User: Which surface of TRM112, the multifunctional methyltransferase subunit from Saccharomycetales, does this 93-residue minibinder cover?

Target: MKFLTTNFLKCSVKACDTSNDNFPLQYDGSKCQLVQDESIEFNPEFLLNIVDRVDWPAVLTVAAELGNNALPPTKPSFPSSIQELTDDDMAILNDLHTLLLQTSIAEGEMKCRNCGHIYYIKNGIPNLLLPPHLV

Starting binder: MEEFKKKLEKEKEKLKKKLEKEGDKELIEDLEFISEIIKHEFLDIIYSYHEESGDKEQEIKFRLSKNESIKLIIKNGKIKFVVKENGEEKIYQ

Predicted starting complex, target first:
């Protein structure tokens, strides 16, 4: 499961639909095994689109839970045109590429902050199944 | 599992067409973004869900943006989308 995917997963428990704590899920840093996939090619145009859509507070929260406290406290901003990117902009985009796309959770647990329901990650795939009474 | 992939892509295209008719351009762009950027992983999440759920009703929820989310409901081989936008839900079949 790519780190980026943590920014798109909510708790699926029906009782959590109205809670502000259904997102992001809480990642157990003691149980999450991180892997790097350097084969994923850097694409600055793609990363600019990602940056526009991510919830940065959620990125910071999940990164800290997984042991990364080195991220800037505010979301990086970039020119709208790829031709206007500076060398410093490109360096920041490469750091985001490494975090969001090349970093994955191979095994682990994620938990709803509202209801405490635990979702498991196995073989890089999150299991989002719920028992019928929670749906 | 190729049949489930085809069914999911078909239902995704139906949702996109319905959203185009309603003129919800922002939601279409967010849906296209997620489809393009996480296409393999998004399908892998749905596959894991389908393989383990069988015929049981199950729901998967995705955040699209600050005020947009999508819920995928799978029951008896049928796929439904529920779109939540600024606190208001709309169901697409």
């Amino acid at each position: 499961m790519k780190f980026l995917t943590t920014n798109f997963l909510k708790c699926s428990v029906k009782a959590c639909d109205t809670s502000n704590d259904n997102f992001p899920l809480q990642y157990d840093g003691s149980k999450c095994q991180l892997v790097q996939d350097e084969s994923i090619e850097f694409n600055p145009e793609f990363l600019l689109n990602i940056v526009d859509r991510v919830d940065w507070p959620a990125v910071l929260t999940v990164a800290a839970e997984l042991g990364n406290n080195a991220l800037p406290p505010t979301k990086p901003s970039f020119p709208s045109s790829i031709q206007e990117l500076t060398d410093d902009d490109m360096a920041i985009l490469n750091d985001l590429h490494t975090l969001l796309l090349q970093t994955s959770i191979a095994e682990g647990e994620m938990k709803c902050r509202n209801c405490g329901h635990i979702y498991y990650i196995k073989n890089g795939i999150p299991n989002l199944l719920l028992p019928p009474h929670l749906v | 599992m190729e049949e489930f992939k085809k069914k999911l892509e078909k239902e995704k295209e139906k949702l996109k067409k319905k959203l185009e008719k309603e003129g919800d351009k922002e939601l279409i762009e967010d849906l296209e973004f997620i489809s393009e950027i996480i296409k393999h992983e998004f399908l892998d999440i749905i596959y894991s869900y389908h393989e383990e759920s069988g015929d049981k009703e199950q729901e998967i929820k995705f955040r699209l943006s600050k005020n947009e989310s999508i819920k995928l409901i799978i029951k008896n081989g049928k796929i439904k989308f529920v779109v939540k936008e600024n606190g208001e839900e709309k169901i697409y079949q």

Reply: It covers the target's N-terminal region, the helix bearing Ile50 and Arg53, and a C-terminal stretch from Pro126 to Val135. The binder's second helix lies across largely hydrophobic side chains, while its first strand runs alongside target residues Asn7 to Ser12. All structures and changes in binding here are computed, not measured.

User: Characterise the effect of the binder edit Arg63Met on binding.

Reply: Unfavourable: predicted binding suffers. In the first strand, Arg63 hydrogen-bonds to the target's Asn7, pairs backbones with Phe8 and rests against Phe8 and Phe23. Methionine cannot replace arginine's polar end, which may matter, but the mutant cannot be placed reliably on the target. Arg63 stays.

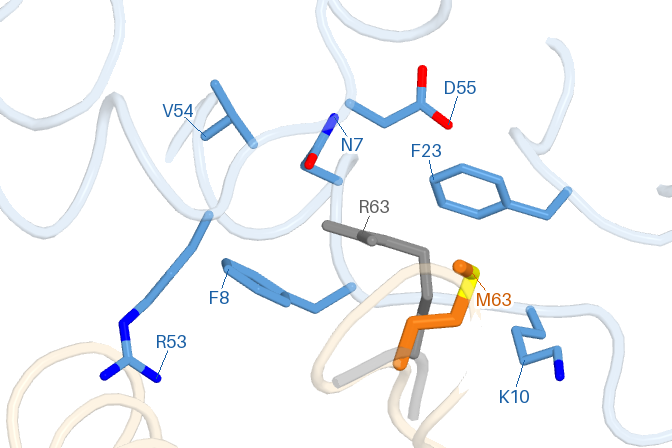
Arg63Met, with the old side chain gray, the new one orange and target residues, including Asn7, Phe8 and Phe23, blue. In every panel, a dashed line is a polar contact in that particular model; the discussion ignores those that don't recur across predictions.

User: What does Glu59Val do to binding?

Reply: It strengthens predicted binding. This first-strand position keeps touching the target's Val135, although its backbone hydrogen bond to target Ser12 disappears. Valine favours strands and probably suits that nonpolar neighbour better than glutamate does. This mutant becomes the best design so far.

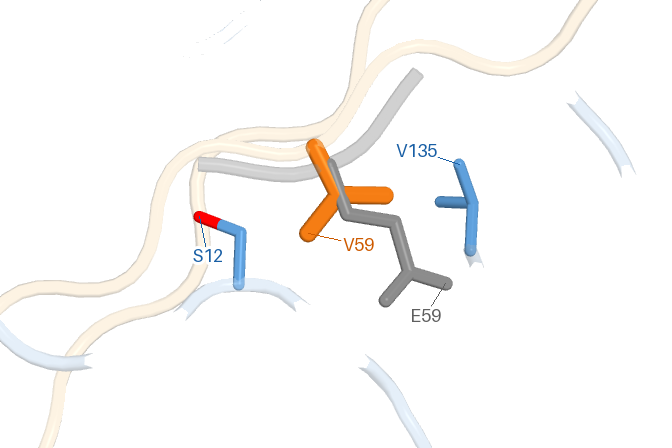
Glu59Val beside target residues Ser12 and Val135.

User: If His40Glu were added, would it be worth keeping?

Reply: Yes, modelled binding improves, so it is carried forward. Neither residue at this second-helix position has a lasting target contact, so the effect may be indirect. Farther along, binder Ser48 and Tyr49 gain contact with the target's Ile125, while binder Glu41 loses a salt bridge to target Lys2.

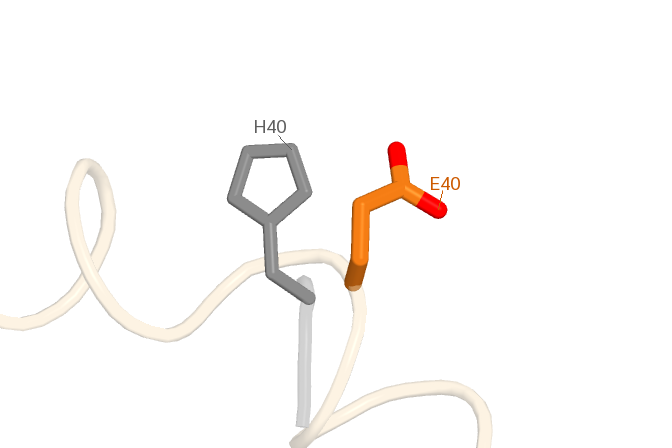
His40Glu, with no target residue near enough to draw.

User: Does the reversal Val59Glu render the binder less effective?

Reply: Yes, far less effective in the prediction. In the best design so far, Val59 nestles against the target's Ser12, Leu130 and Val135, and its backbone bonds to Ser12 and Leu128. Glutamate only grazes Ser12, suggesting that a charge fits this mostly nonpolar spot poorly. Valine stays.

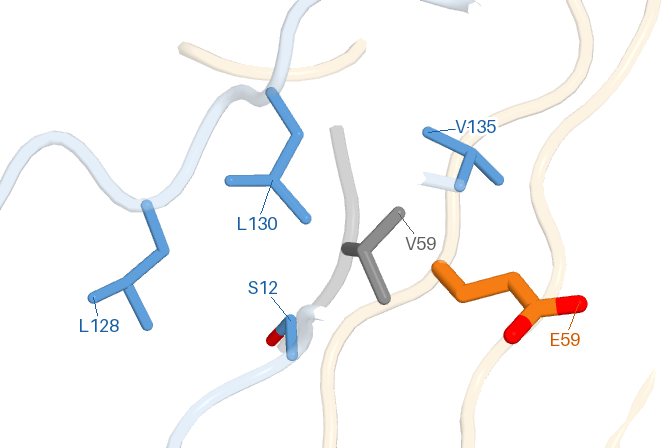
Val59Glu among target residues Ser12, Leu128, Leu130 and Val135.

User: How would you characterise Ile60Thr?

Reply: Unfavourable: binding is predicted to suffer. Both side chains reach from the first strand to the target's Leu128, but the smaller, more polar threonine may cover it less well in this design. The mutant is set aside.

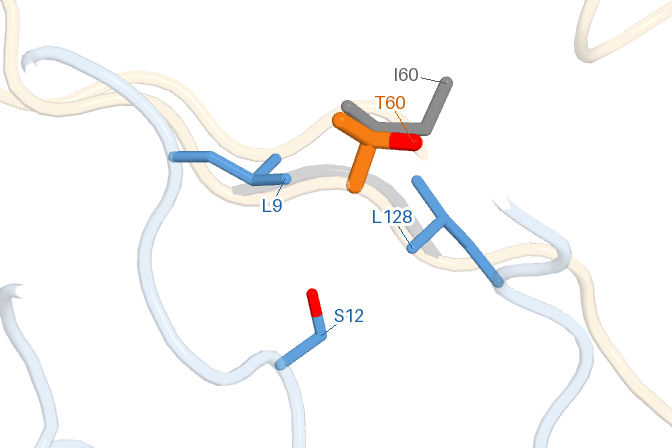
Ile60Thr near target residues Leu9, Ser12 and Leu128.

User: What does Ile60Tyr do there?

Reply: It weakens computed binding, so Ile60 remains. Tyrosine still touches target Leu128, but the binder's adjacent Val59 loses its backbone pairing with that residue and its contact with target Leu130. The bulky ring may nudge the strand out of place.

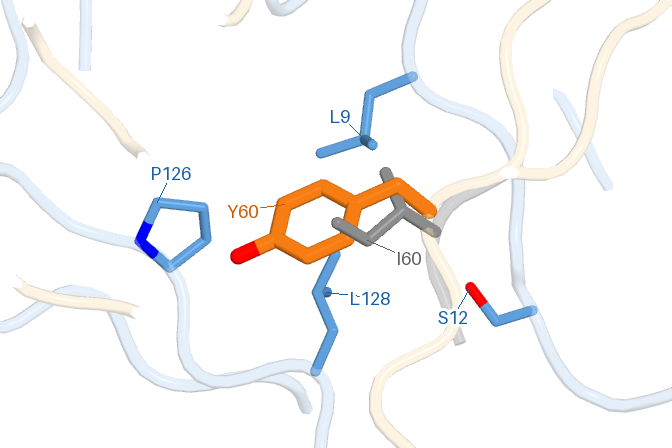
Ile60Tyr with target residues Leu9, Ser12, Pro126 and Leu128.

User: Would Glu41Lys be worth adopting?

Reply: No, predicted binding declines sharply. From the second helix, Glu41 lies against the target's Met1, Lys2 and Thr5, hydrogen-bonding to Thr5 and the Lys2 backbone. Lysine meets target Ile125 instead. Its side chain cannot accept hydrogen bonds, which probably costs the binder its hold on the N-terminus.

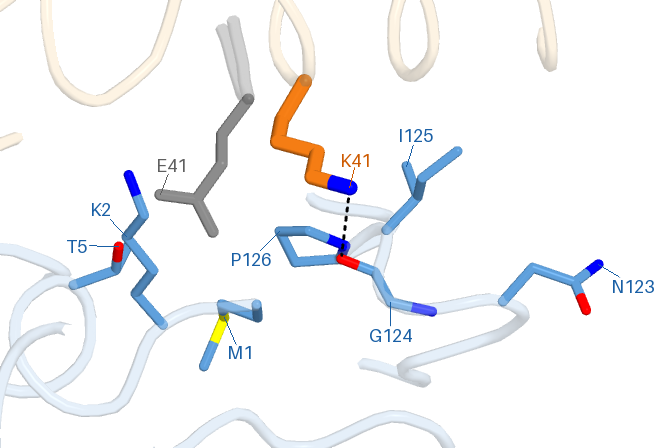
Glu41Lys with target residues including Met1, Lys2, Thr5 and Ile125.

User: Does Asp30Lys make the binder less effective?

Reply: Yes, it is predicted to be much less effective. Asp30, also in the second helix, forms a salt bridge with the target's Arg53, whereas lysine hardly reaches it. Replacing an attraction with a like charge is the likely cause.

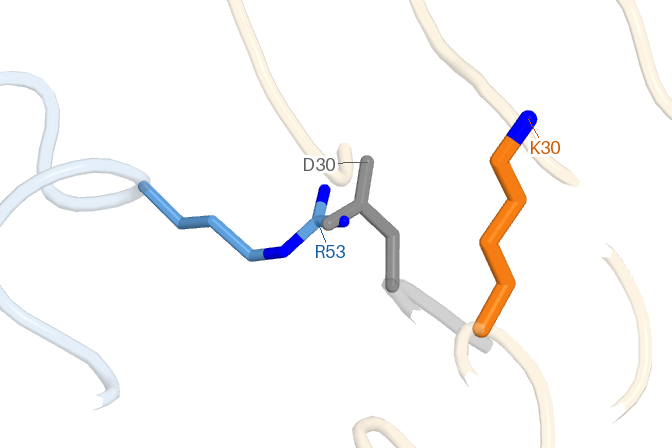
Asp30Lys beside target residue Arg53.

User: Characterise the effect of Phe33Trp.

Reply: Unfavourable: modelled binding drops. Phe33 sits against the target helix at Phe46, Asn49, Ile50 and Arg53. Tryptophan retains Asn49 and Arg53 but loses the hydrophobic partners, so its larger ring probably fits less snugly.

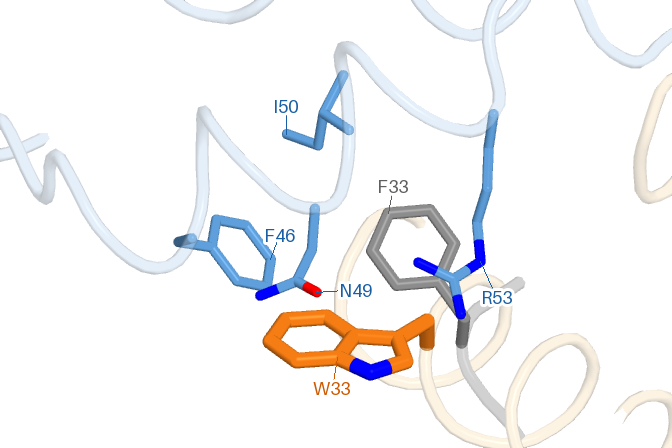
Phe33Trp with target residues Phe46, Asn49, Ile50 and Arg53.

User: What happens to binding with Glu57Asp?

Reply: It weakens greatly in the prediction. Glu57, in the loop before the first strand, pairs backbones with the target's Leu130 and leans on Val135. Aspartate holds no stable contact, and binder Lys56 also leaves Leu130. With the charge unchanged, shorter reach or different backbone preferences may be responsible.

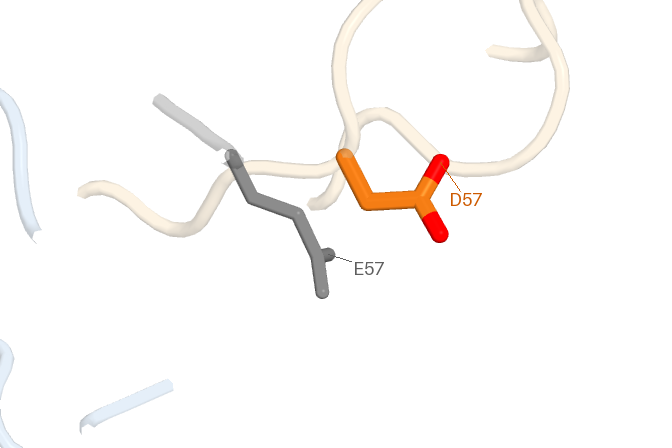
Glu57Asp, with the old binder overlaid on the new pose and no target residue close enough to draw.

User: If Leu64Pro were adopted, would it be worth keeping?

Reply: No, computed binding falls steeply. Leu64 has no persistent target contact, and proline only brushes the target's Phe8 and Arg53. Proline lacks a backbone amide hydrogen and may distort the first strand; consistent with that, binder Lys61 loses its backbone bond to target Ser12.

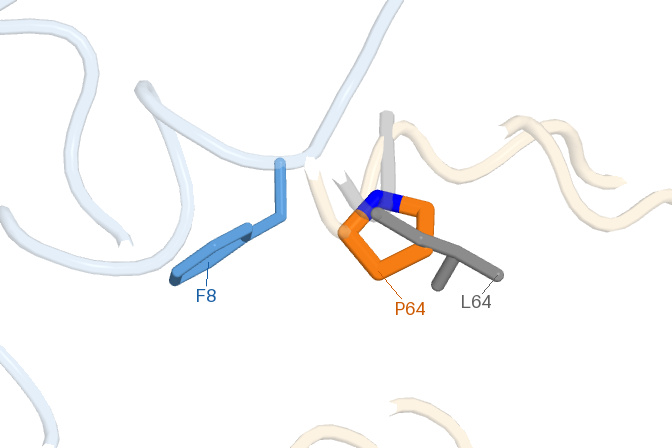
Leu64Pro near target residue Phe8.

User: Does Glu52Asp leave the binder less effective?

Reply: No, it is expected to be about equally effective. Either acid at this second-helix position just skims the target's Leu129, so shortening it probably sacrifices little. The best design so far keeps Glu52.

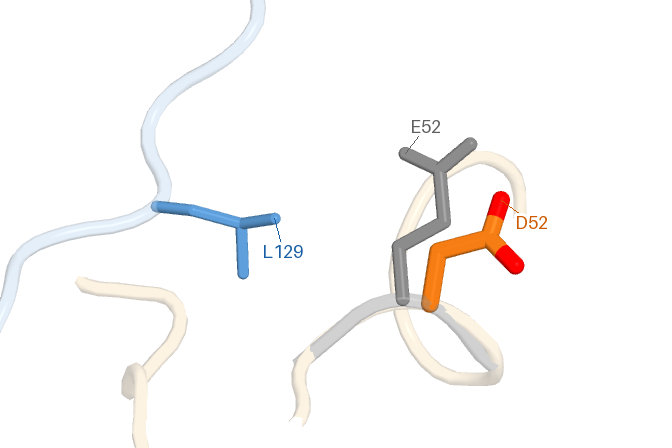
Glu52Asp beside target residue Leu129.

User: And how would you characterise Glu52Ser?

Reply: Unfavourable: predicted binding suffers. Serine sits more closely against the target's Leu129, but binder Ser48 and Tyr49 lose target Ile125, and binder Lys56 loses target Leu130. Serine's weak preference for helices might unsettle this region, though aspartate shares that trait and is tolerated, so the cause is uncertain.

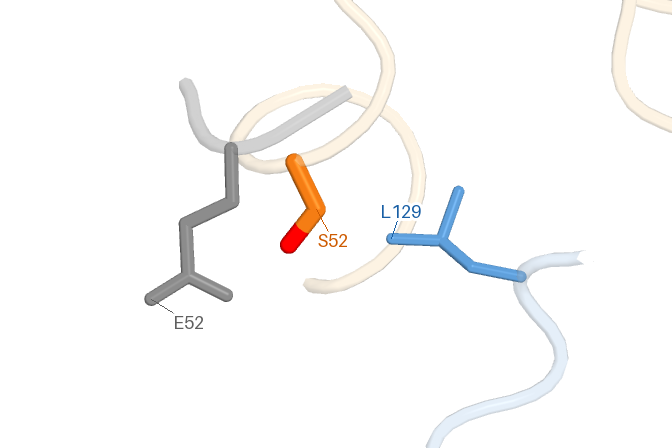
Glu52Ser beside target residue Leu129.

User: What does Asp30Tyr do to binding?

Reply: Nothing notable; modelled binding holds steady. Tyrosine lies against the target's Arg53 in place of the salt bridge. The binder shifts, and its Glu29 now pairs with Arg53, which may compensate. Asp30 is retained.

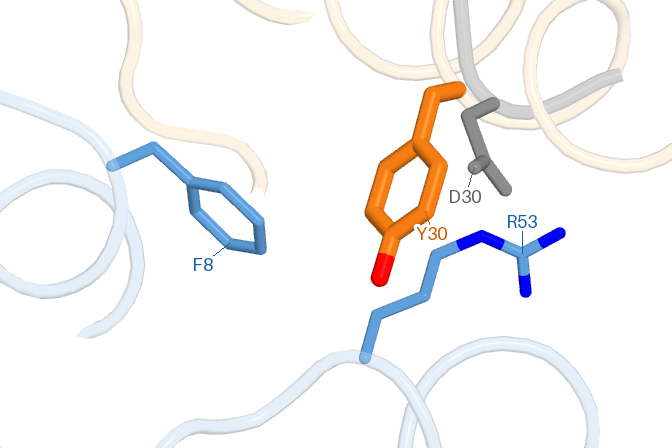
Asp30Tyr with target residues Phe8 and Arg53.

User: Would Lys61Asn be worth keeping?

Reply: Yes, predicted binding improves. In the first strand, Lys61 forms a salt bridge with the target's Asp17 but also sits near its positively charged Lys10. Asparagine gives up the bridge, keeps the backbone pairing with Lys10 and hydrogen-bonds to the backbone of target Cys11. That bond and the relief of repulsion plausibly outweigh the loss. This mutant is now the best design so far.

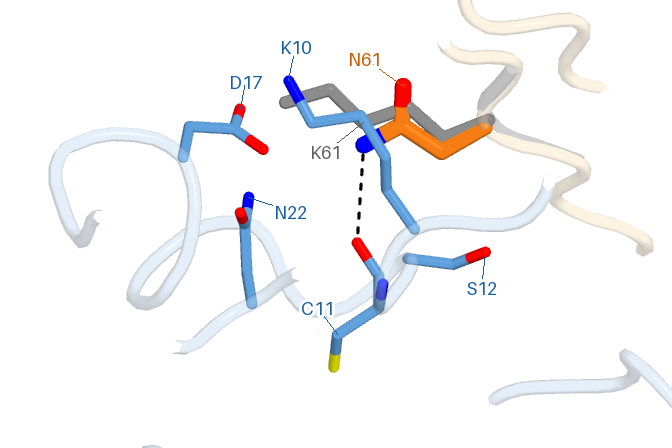
Lys61Asn with target residues including Lys10, Cys11, Ser12 and Asp17.

User: Does Lys71Ser render that design less effective?

Reply: No, about equally effective, by prediction. Serine removes the second strand's salt bridge to target Asp17. The binder repositions, and its Glu29 and Glu40 gain bridges to the target's Arg53 and Lys2 respectively, perhaps balancing the loss. Lys71 stays.

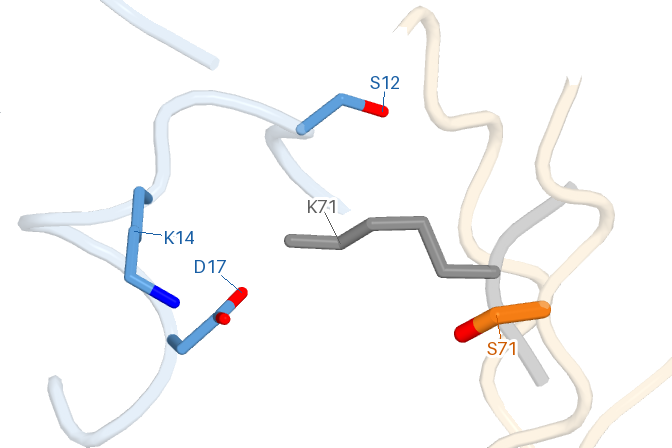
Lys71Ser near target residues Ser12, Lys14 and Asp17.

User: Characterise Ile60Thr now that Asn61 is present.

Reply: Neutral: computed binding is essentially unaltered. Threonine again preserves the contact with target Leu128, and binder Ser53 picks up target Leu129. The same edit is unfavourable alongside Lys61, so its cost seems to depend on its surroundings. Ile60 is kept.

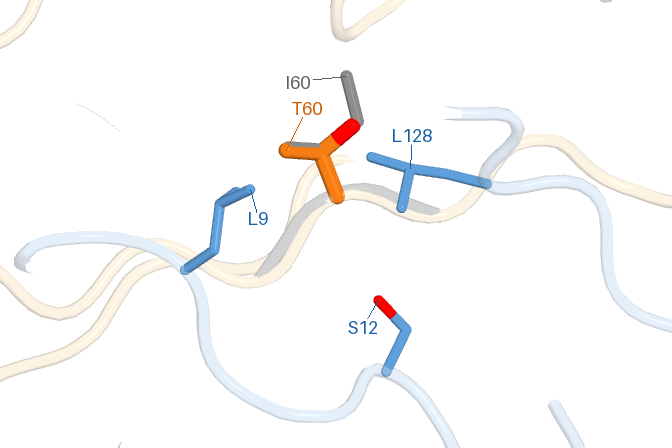
Ile60Thr with target residues Leu9, Ser12 and Leu128.

User: What does Glu57Lys do to binding?

Reply: Very little; predicted binding holds steady, and Glu57 stays. Lysine preserves both the backbone bond to target Leu130 and the contact with target Val135. Since charge reversal is tolerated and aspartate is not, length or backbone shape probably matters more here than charge.

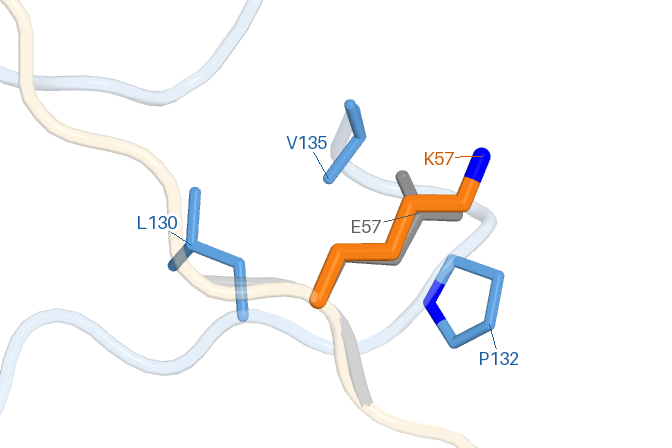
Glu57Lys near target residues Leu130, Pro132 and Val135.

User: Which design is best overall?

Reply: The one combining His40Glu, Glu59Val and Lys61Asn. It is predicted to bind far better than the start, with a confidently modelled interface.

Final binder: MEEFKKKLEKEKEKLKKKLEKEGDKELIEDLEFISEIIKEEFLDIIYSYHEESGDKEQVINFRLSKNESIKLIIKNGKIKFVVKENGEEKIYQ

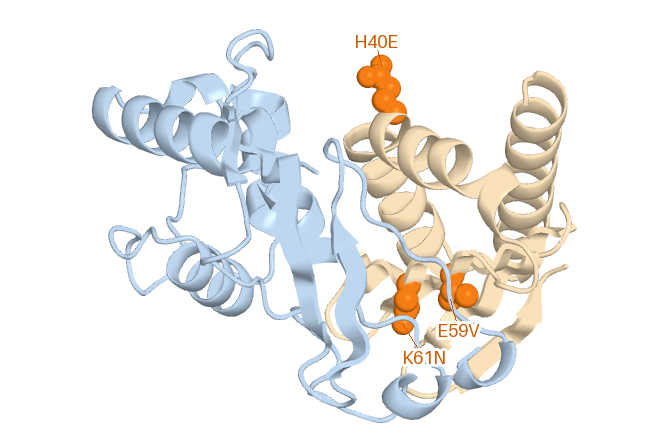
The whole final complex, with the target pale blue, the binder pale orange and the changed side chains Glu40, Val59 and Asn61 as orange spheres.

User: What does this target want from a binder?

Reply: The predictions favour a helix that combines hydrophobic packing with well-placed acids. Binder Phe33, Ile34 and Ile37 cover the target patch around Leu4, Phe8 and Ile50. Binder Glu41 bonds to the target's N-terminal region, and Asp30 meets target Arg53, though tyrosine is tolerated there. At binder position 40, glutamate is preferred to histidine despite having no steady partner.

They also favour a loop and strand that pair with the target's backbone at Phe8, Lys10, Leu128 and Leu130. On the binder, that means a long side chain at 57, nonpolar valine at 59, isoleucine at 60 (or threonine alongside Asn61), neutral asparagine at 61 and arginine at 63.

The largest predicted penalties come from lysine at binder positions 30 or 41, aspartate at 57, glutamate at 59 and proline at 64. Larger aromatic side chains at 33 or 60, serine at 52 and methionine at 63 are also disfavoured.